The starting design is an antibody Fv modelled against a DUF1844 domain-containing protein from a candidate division NC10 bacterium, lying across its helices and an adjoining loop.

Target: MPEEPKGGGGTEQAGEAGPADFSQFVLMLASAALIHLGALADPTGRGIEQDPEQARRTIDILTLLQAKTAGNLSPDEAALLERLLHDLRMRYLKAIGHLKGTPP

Starting design: VH: QVQLVQSGAEVKKPGSSVKVSCKSSGGSINNYAFSWVRQAPGQGLDWMGGIIPIYNAAAYAQKFQGRVTISADIFSNTAYMELNSLTSEDTAVYFCARRTNNYLFLGMAVWGQGTTVTVSS VL: QSALTQPPAVSGTPGQRVTISCSGSDSNIGVLFVNWYQQFPGTAPKLLIYSNNKRPSVVPDRFSGSKSGTSASLAISGLQSEDEAEYYCAAFDLEDVTVVFGGGTQLTVL

Modelled complex:
């Protein structure tokens, strides 16, 4: 029966989950979209079922956020959102068969 | 207080497999993403892959080319990494680590103690 | 190869400010967050900096992070002998959908 160890190696996450900010919010949405676009898979192909329509809805939300925040983002926030939207849109088009072998 | 406790050291023969467990205490693994990182003696950190249990979705580094399977069991609150077709080059310390949230981009805030796997004839 | 590039070693004297560089690409550091880890021999890595420049509450404020373009930097001010460790940068790579680490930098305090 192990003792109840305290103060082990598994300390607090990043000094608490830091406060939510815009960049973390868009990354959360982008992560969900990437998963639905099949960017995550195990070697057996038994990861999450792809759902391009759910990914499209998430891309639409990010597009709405871009419009609603126009002129109100830092340069880093704007660049992040623009690059994520571009990447997600390209992956979406590939997933529904509109693009083939798109280079990075 | 969250801790990640890994299974004990293993000595394996070439060609066999190893499965390392990583039990999380202090919260449901469904709230987080987990990674497996290994470190060969005297070498740097080498990301093997990860899992987001709530999505049942895993990603793998290209170099492990279908040799690794990462899984999670929410009822035992445990993540697993299985590496097949072992060679002596797989001798390393294997760490599990929890990301700060359940999405792809954040750092690994909580680390297990490591599991030494030695592959020798 | 999308690996992040770090100098293999840096050194400094107590009280000095040192920096450790990390060079990546447009698919990782250029668009996504950089994290830094500190590792002492025989132990697991410890998250030192997350989201480019944020510190966990247990990390002293003499550690700071920054990024510019496709590069990142860890700065340690007021260098102390206990800072002698290996330091790794890491980032998610959007193109490969993987985490990539730098090769590590051994910091020596003289």
């Amino acid at each position: 029966m192990p003792e109840e160890p305290k103060g082990g190696g598994g300390t607090e996450q990043a000094g608490e989950a830091g406060p939510a900010d815009f960049s973390q919010f868009v990354l959360m949405l982008a992560s969900a979209a990437l998963i639905h676009l099949g960017a995550l898979a195990d070697p057996t192909g038994r990861g999450i079922e792809q759902d391009p329509e759910q990914a499209r809805r998430t891309i639409d939300i990010l597009t709405l956020l871009q419009a609603k925040t126009a002129g109100n983002l830092s340069p880093d926030e704007a660049a992040l959102l623009e690059r994520l939207l571009h990447d997600l849109r390209m992956r979406y088009l590939k997933a529904i068969g509109h693009l083939k072998g798109t280079p990075p | 207080q969250v801790q990640l406790v890994q299974s004990g050291a293993e000595v394996k023969k070439p060609g066999s497999s190893v499965k390392v467990s990583c039990k999380s205490s202090g919260g449901s693994i469904n709230n987080y993403a987990f990674s497996w990182v290994r470190q060969a003696p005297g070498q740097g950190l080498d990301w093997m892959g990860g899992i987001i249990p709530i999505y049942n979705a895993a990603a793998y580094a290209q170099k492990f080319q279908g040799r690794v399977t990462i899984s999670a069991d929410i009822f035992s609150n445990t993540a697993y990494m299985e590496l097949n077709s072992l060679t002596s080059e797989d001798t390393a310390v294997y760490f599990c680590a929890r990301r700060t949230n359940n999405y792809l981009f954040l750092g690994m805030a909580v680390w297990g103690q490591g599991t030494t796997v030695t592959v020798s004839s | 190869q999308s690996a992040l590039t770090q100098p293999p070693a840096v050194s400094g004297t107590p009280g000095q400010r040192v920096t450790i560089s990390c060079s990546g690409s447009d698919s990782n550091i250029g668009v996504l967050f950089v994290n830094w880890y500190q590792q002492f021999p025989g132990t697991a890595p410890k998250l030192l900096i997350y989201s480019n420049n944020k510190r966990p509450s247990v990390v002293p404020d003499r550690f700071s992070g920054s990024k510019s373009g496709t590069s990142a930097s860890l700065a340690i001010s007021g260098l102390q002998s206990e800072d002698e460790a290996e330091y790794y940068c890491a980032a998610f790579d959007l193109e490969d959908v993987t985490v990539v680490f730098g090769g590590g930098t051994q910091l020596t305090v003289l």

Binder residues are marked HC (heavy chain) or LC (light chain), numbered sequentially along each. CDR-H3 rests on the target helix around Ser31, CDR-H2 follows the loop from Leu40 to Ile48, and CDR-L1 and CDR-L3 cover target Leu80 to Arg91. All structures and effects here are computed predictions, not measurements.

## Candidate 1

What happens when HC N56T, Y103N and F105L are combined with LC L32S?

The predicted effect is strongly negative. In the parent sequence, HC Tyr103 lies against target Met28, HC Phe105 covers target Leu27, Ala30, Ser31 and Leu34, and HC Asn56 shares a backbone hydrogen bond with target Ile48. The candidate cannot be placed reliably. Losing aromatic cover over a hydrophobic surface may contribute, but no mutation is isolated.

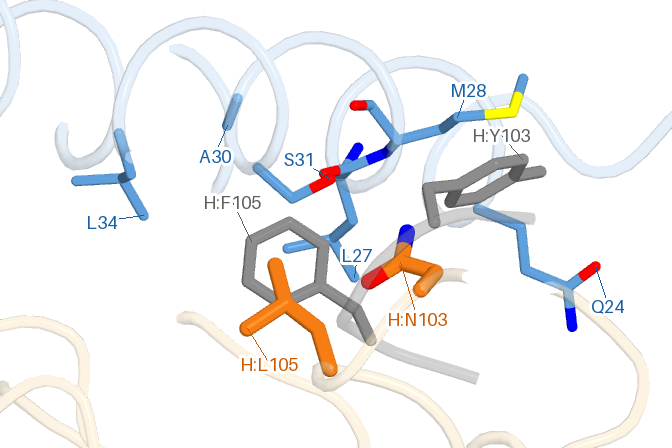
HC F105L and Y103N, old side chains gray and new ones orange, with target residues including Leu27, Met28 and Leu34 in blue. In every panel, a dashed line is a polar contact in that particular model; only those that persist from model to model count as bonds in the text.

## Candidate 2

How does LC F33V fare?

It is predicted to be harmful. LC Phe33 sits against target Ser23, Gln24 and Leu27, and with valine the pose becomes uncertain. The shorter side chain probably cannot span the same surface.

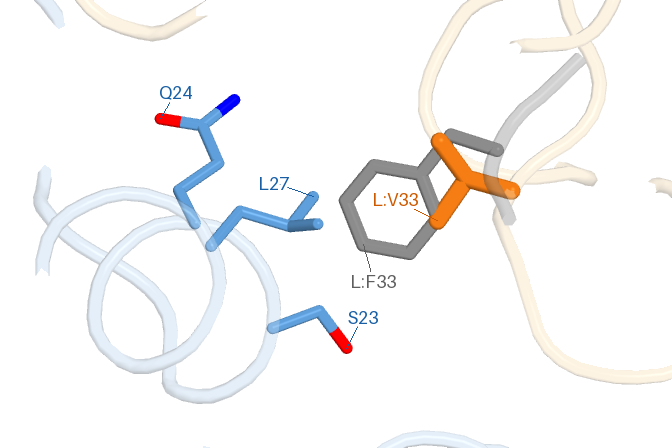
LC F33V beside target Ser23, Gln24 and Leu27.

## Candidate 3

What about HC N30S with LC G30M?

The pair gives a predicted loss. Neither original residue touches the target consistently, and no dependable pose emerges, so contacts do not explain the result.

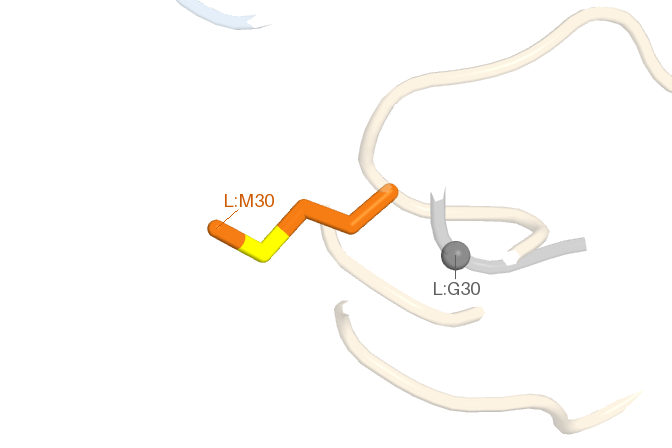
LC G30M, with no target residue near enough to draw.

## Candidate 4

What does HC A109G do in CDR-H3?

It is predicted to be deleterious. HC Ala109 only grazes target Gln13 and Ala14, yet the glycine version has no clear placement. Removing the methyl group may loosen the loop.

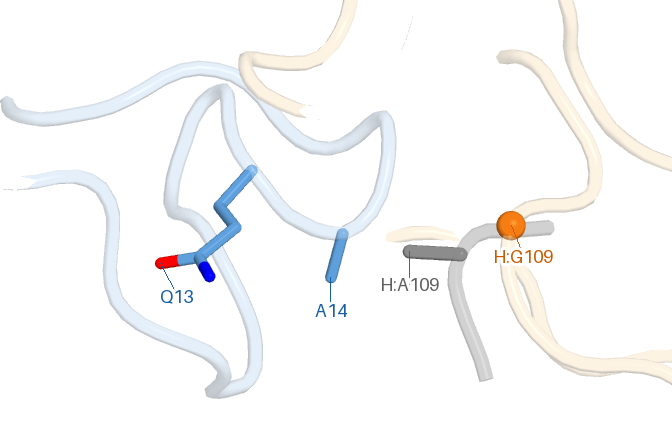
HC A109G near target Gln13 and Ala14.

## Candidate 5

What follows from HC N56G and L104F?

A large predicted loss follows. HC Leu104 nestles against target Ser31, Leu34 and Leu40, and its backbone hydrogen bonds to that serine. The new pose is unreliable. Phenylalanine might crowd this site, or glycine might unsettle the CDR-H2 backbone pairing with target Ile48.

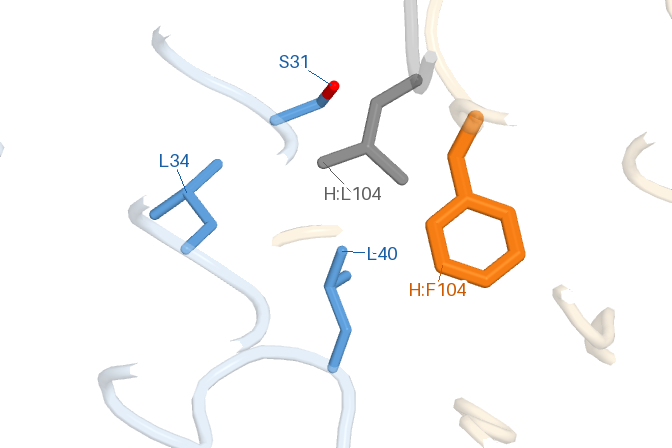
HC L104F among target Ser31, Leu34 and Leu40.

## Candidate 6

What is the effect of LC L32N?

It is predicted to be very harmful. LC Leu32 lightly touches target Leu27, Leu80 and Leu84, and asparagine leaves the complex poorly defined. A polar amide probably suits these leucines badly, consistent with the serine in candidate 1.

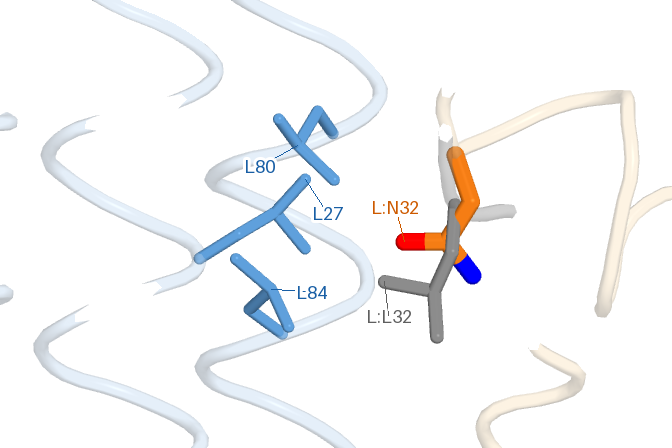
LC L32N facing target Leu27, Leu80 and Leu84.

## Candidate 7

How do HC I52Y and Y55V perform with LC V31L and L94V?

Their predicted effect is sharply negative. HC Ile52 and Tyr55 border target Ile35, LC Val31 meets target Leu80 and Arg83, and LC Leu94 leans on target Leu84 and Asp87. Resizing all four may spoil the fit, although the uncertain pose cannot show where.

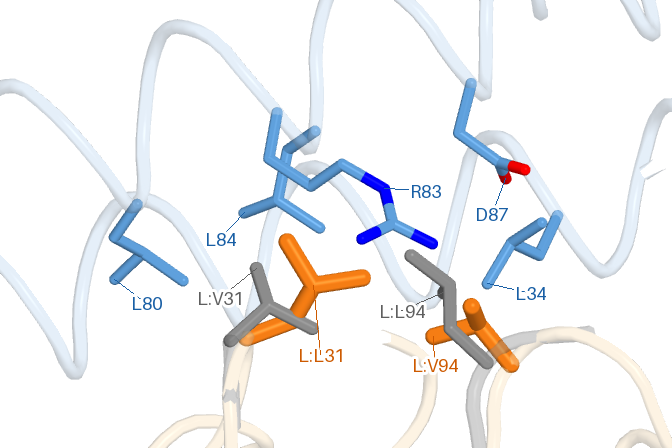
LC L94V and V31L, laid onto the parent pose, near target Leu80, Arg83, Leu84 and Asp87.

## Candidate 8

What comes of HC L106Q with LC G30M, P56Q and E95P?

The set is predicted to be beneficial, and all four enter the parent sequence. Unlike their predecessors, HC Gln106 and LC Gln56 brush target Gln24 and Gly15, respectively, while LC Met30 makes no lasting contact. LC Pro95 keeps glutamate's backbone hydrogen bond to target Arg91 and may stiffen CDR-L3.

The pose shifts, bringing HC Asn56 against target Pro43 and HC Ala109 against target Gly15. No single mutation can take the credit.

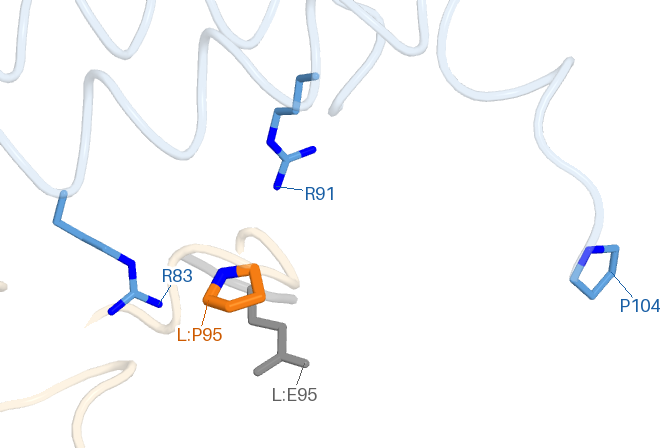
LC E95P with target Arg83, Arg91 and Pro104.

## Candidate 9

Does HC T100S change anything?

Yes, it brings a predicted loss. HC Thr100 rests on target Gly15 and Glu16, whereas serine loses that hold, probably for want of the methyl group. A new hydrogen bond between HC Asn56 and target Thr44 apparently does not compensate.

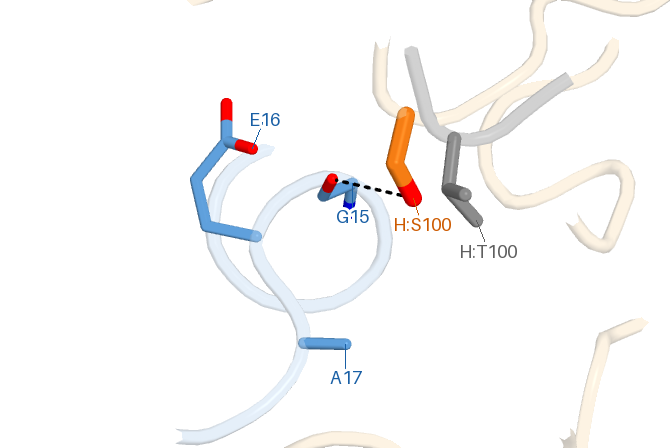
HC T100S beside target Gly15, Glu16 and Ala17.

## Candidate 10

What if HC R99Q and LC R55V replace two arginines?

The result is a large predicted gain, and both are carried forward. Neither position holds a target contact before or after, but the binder repositions. HC Tyr55 meets target Ile48, HC Ala57 meets target Ile35, and HC Asn56 hydrogen bonds to target Thr44. Meanwhile, HC Leu104 leaves target Leu40, and HC Phe105 leaves target Leu27 and Leu34. The benefit seems indirect, perhaps through loop shape or reduced positive charge.

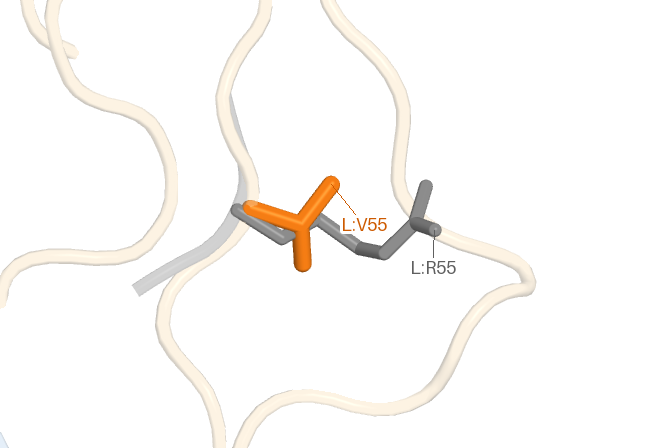
LC R55V, with the old binder laid onto the new pose and no target residue close enough to draw.

## Candidate 11

How do HC N56D, A57L and R98K fare with LC M30E?

They are predicted to be highly deleterious. HC Asn56 hydrogen bonds to target Asp42 and Thr44, and HC Ala57 fits against target Ile35 and Leu40. The other two positions make little or no contact. Aspartate could repel target Asp42 and leucine could be too bulky, but there is no trustworthy pose to check.

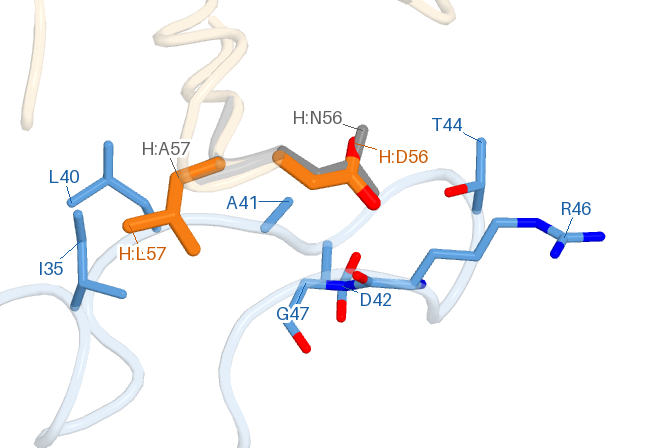
HC N56D and A57L, laid onto the parent pose, near target Ile35, Leu40, Asp42 and Thr44.

## Candidate 12

What happens when HC Q99E accompanies the reversions LC M30G, Q56P and P95E?

The predicted loss is large. In the parent sequence, LC Met30 skims target Ala79 and Arg83, and the LC Pro95 backbone bonds to target Arg91. The candidate's placement is unresolved. Undoing much of candidate 8 may be responsible, as may the new HC charge.

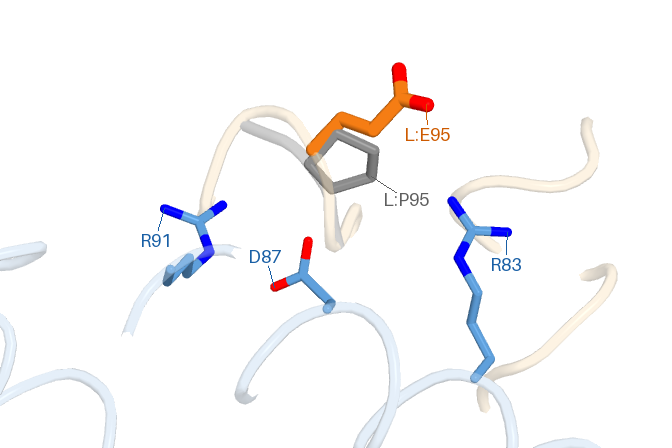
LC P95E near target Arg83, Asp87 and Arg91.

## Candidate 13

What does the charge-preserving LC K54R do?

It is predicted to be helpful and joins the parent sequence. LC Lys54 by now scarcely reaches target Asp21, whereas arginine lies against it and forms a salt bridge, plausibly thanks to its longer reach and broad charged group. Elsewhere, HC Tyr60 and Thr69 engage target Pro43, while HC Asn56 loses its hydrogen bonds and HC Tyr55 releases target Ile48.

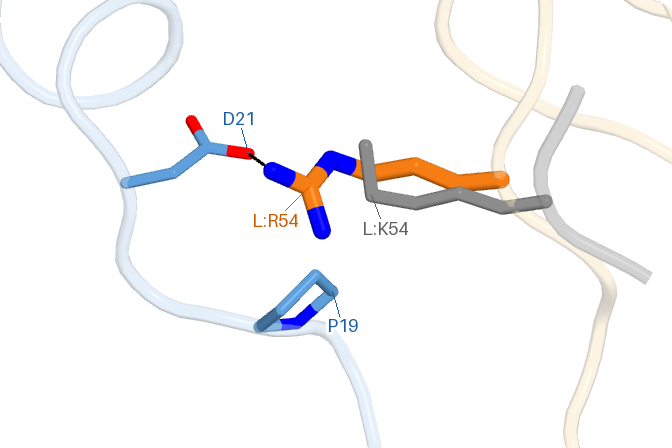
LC K54R with target Pro19 and Asp21.

## Candidate 14

What results from HC A109L with LC I29Q, F33V and R54Y?

The predicted effect is strongly negative. LC Tyr54 still touches target Asp21 but cannot form the salt bridge, and LC Val33 keeps target Leu27 but loses Leu80. LC Gln29 makes no steady contact. The pose moves, and HC Asn101 loses its hydrogen bond to target Gln24. These losses probably outweigh new packing by HC Leu109 on target Gly15 and Glu16, and by LC Tyr50 on target Gln24.

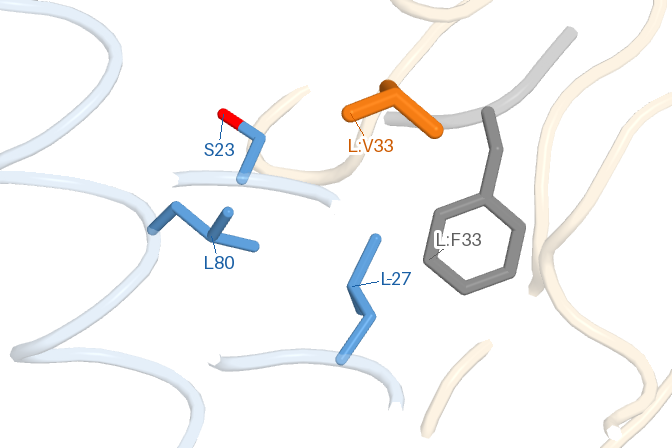
LC F33V beside target Ser23, Leu27 and Leu80.

## Candidate 15

How does HC L104H fare?

It is predicted to be very harmful. HC Leu104 sits against target Ser31 and Leu34, its backbone bonded to the serine. Histidine gives up these contacts and meets target Leu27 in a shifted pose. Together with candidate 5, this suggests the site suits an aliphatic side chain better than a ring.

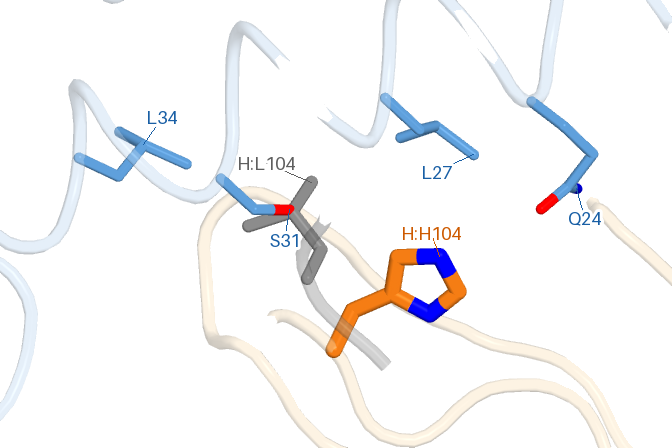
HC L104H among target Gln24, Leu27, Ser31 and Leu34.

## What does this target want from a binder?

The best predicted design is candidate 13, a large predicted gain over the start. It carries HC R99Q and L106Q with LC G30M, K54R, R55V, P56Q and E95P.

Final design: VH: QVQLVQSGAEVKKPGSSVKVSCKSSGGSINNYAFSWVRQAPGQGLDWMGGIIPIYNAAAYAQKFQGRVTISADIFSNTAYMELNSLTSEDTAVYFCARQTNNYLFQGMAVWGQGTTVTVSS VL: QSALTQPPAVSGTPGQRVTISCSGSDSNIMVLFVNWYQQFPGTAPKLLIYSNNRVQSVVPDRFSGSKSGTSASLAISGLQSEDEAEYYCAAFDLPDVTVVFGGGTQLTVL

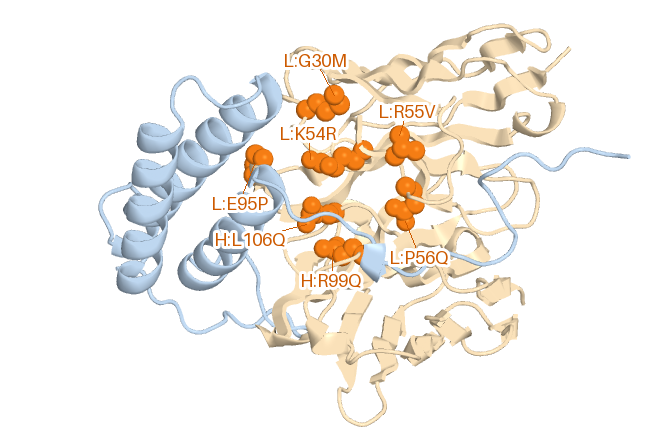
The final complex, with the target pale blue, the binder pale orange and the mutated side chains as orange spheres.

The predictions favor hydrophobic cover for the target helices: leucine at HC 104 against target Ser31 and Leu34, phenylalanine at LC 33 across target Leu27 and Leu80, and leucine at LC 32 beside it. Single mutations support each, as they do threonine at HC 100 against target Gly15 and arginine at LC 54 opposite target Asp21.

Other preferences rest on modelled contacts and grouped mutations. Aromatic HC Tyr103 covers target Met28, HC Phe105 and small HC Ala57 meet target Leu40, and LC Leu94 covers target Leu84. Polar HC Asn101, HC Gln106 and LC Ser51 hydrogen bond to target Gln24. Backbone bonds link HC Ala58 to target Ala41, and LC Leu94 and Pro95 to target Arg91. Outside the contact surface, uncharged HC Gln99 and LC Val55 are favored as a pair.

The predictions argue against rings at HC 104, polar residues at LC 32, and smaller side chains at LC 33, HC 100 or HC 109. More tentatively, they disfavor an acidic residue facing target Asp42 or the loss of positive charge beside target Asp21.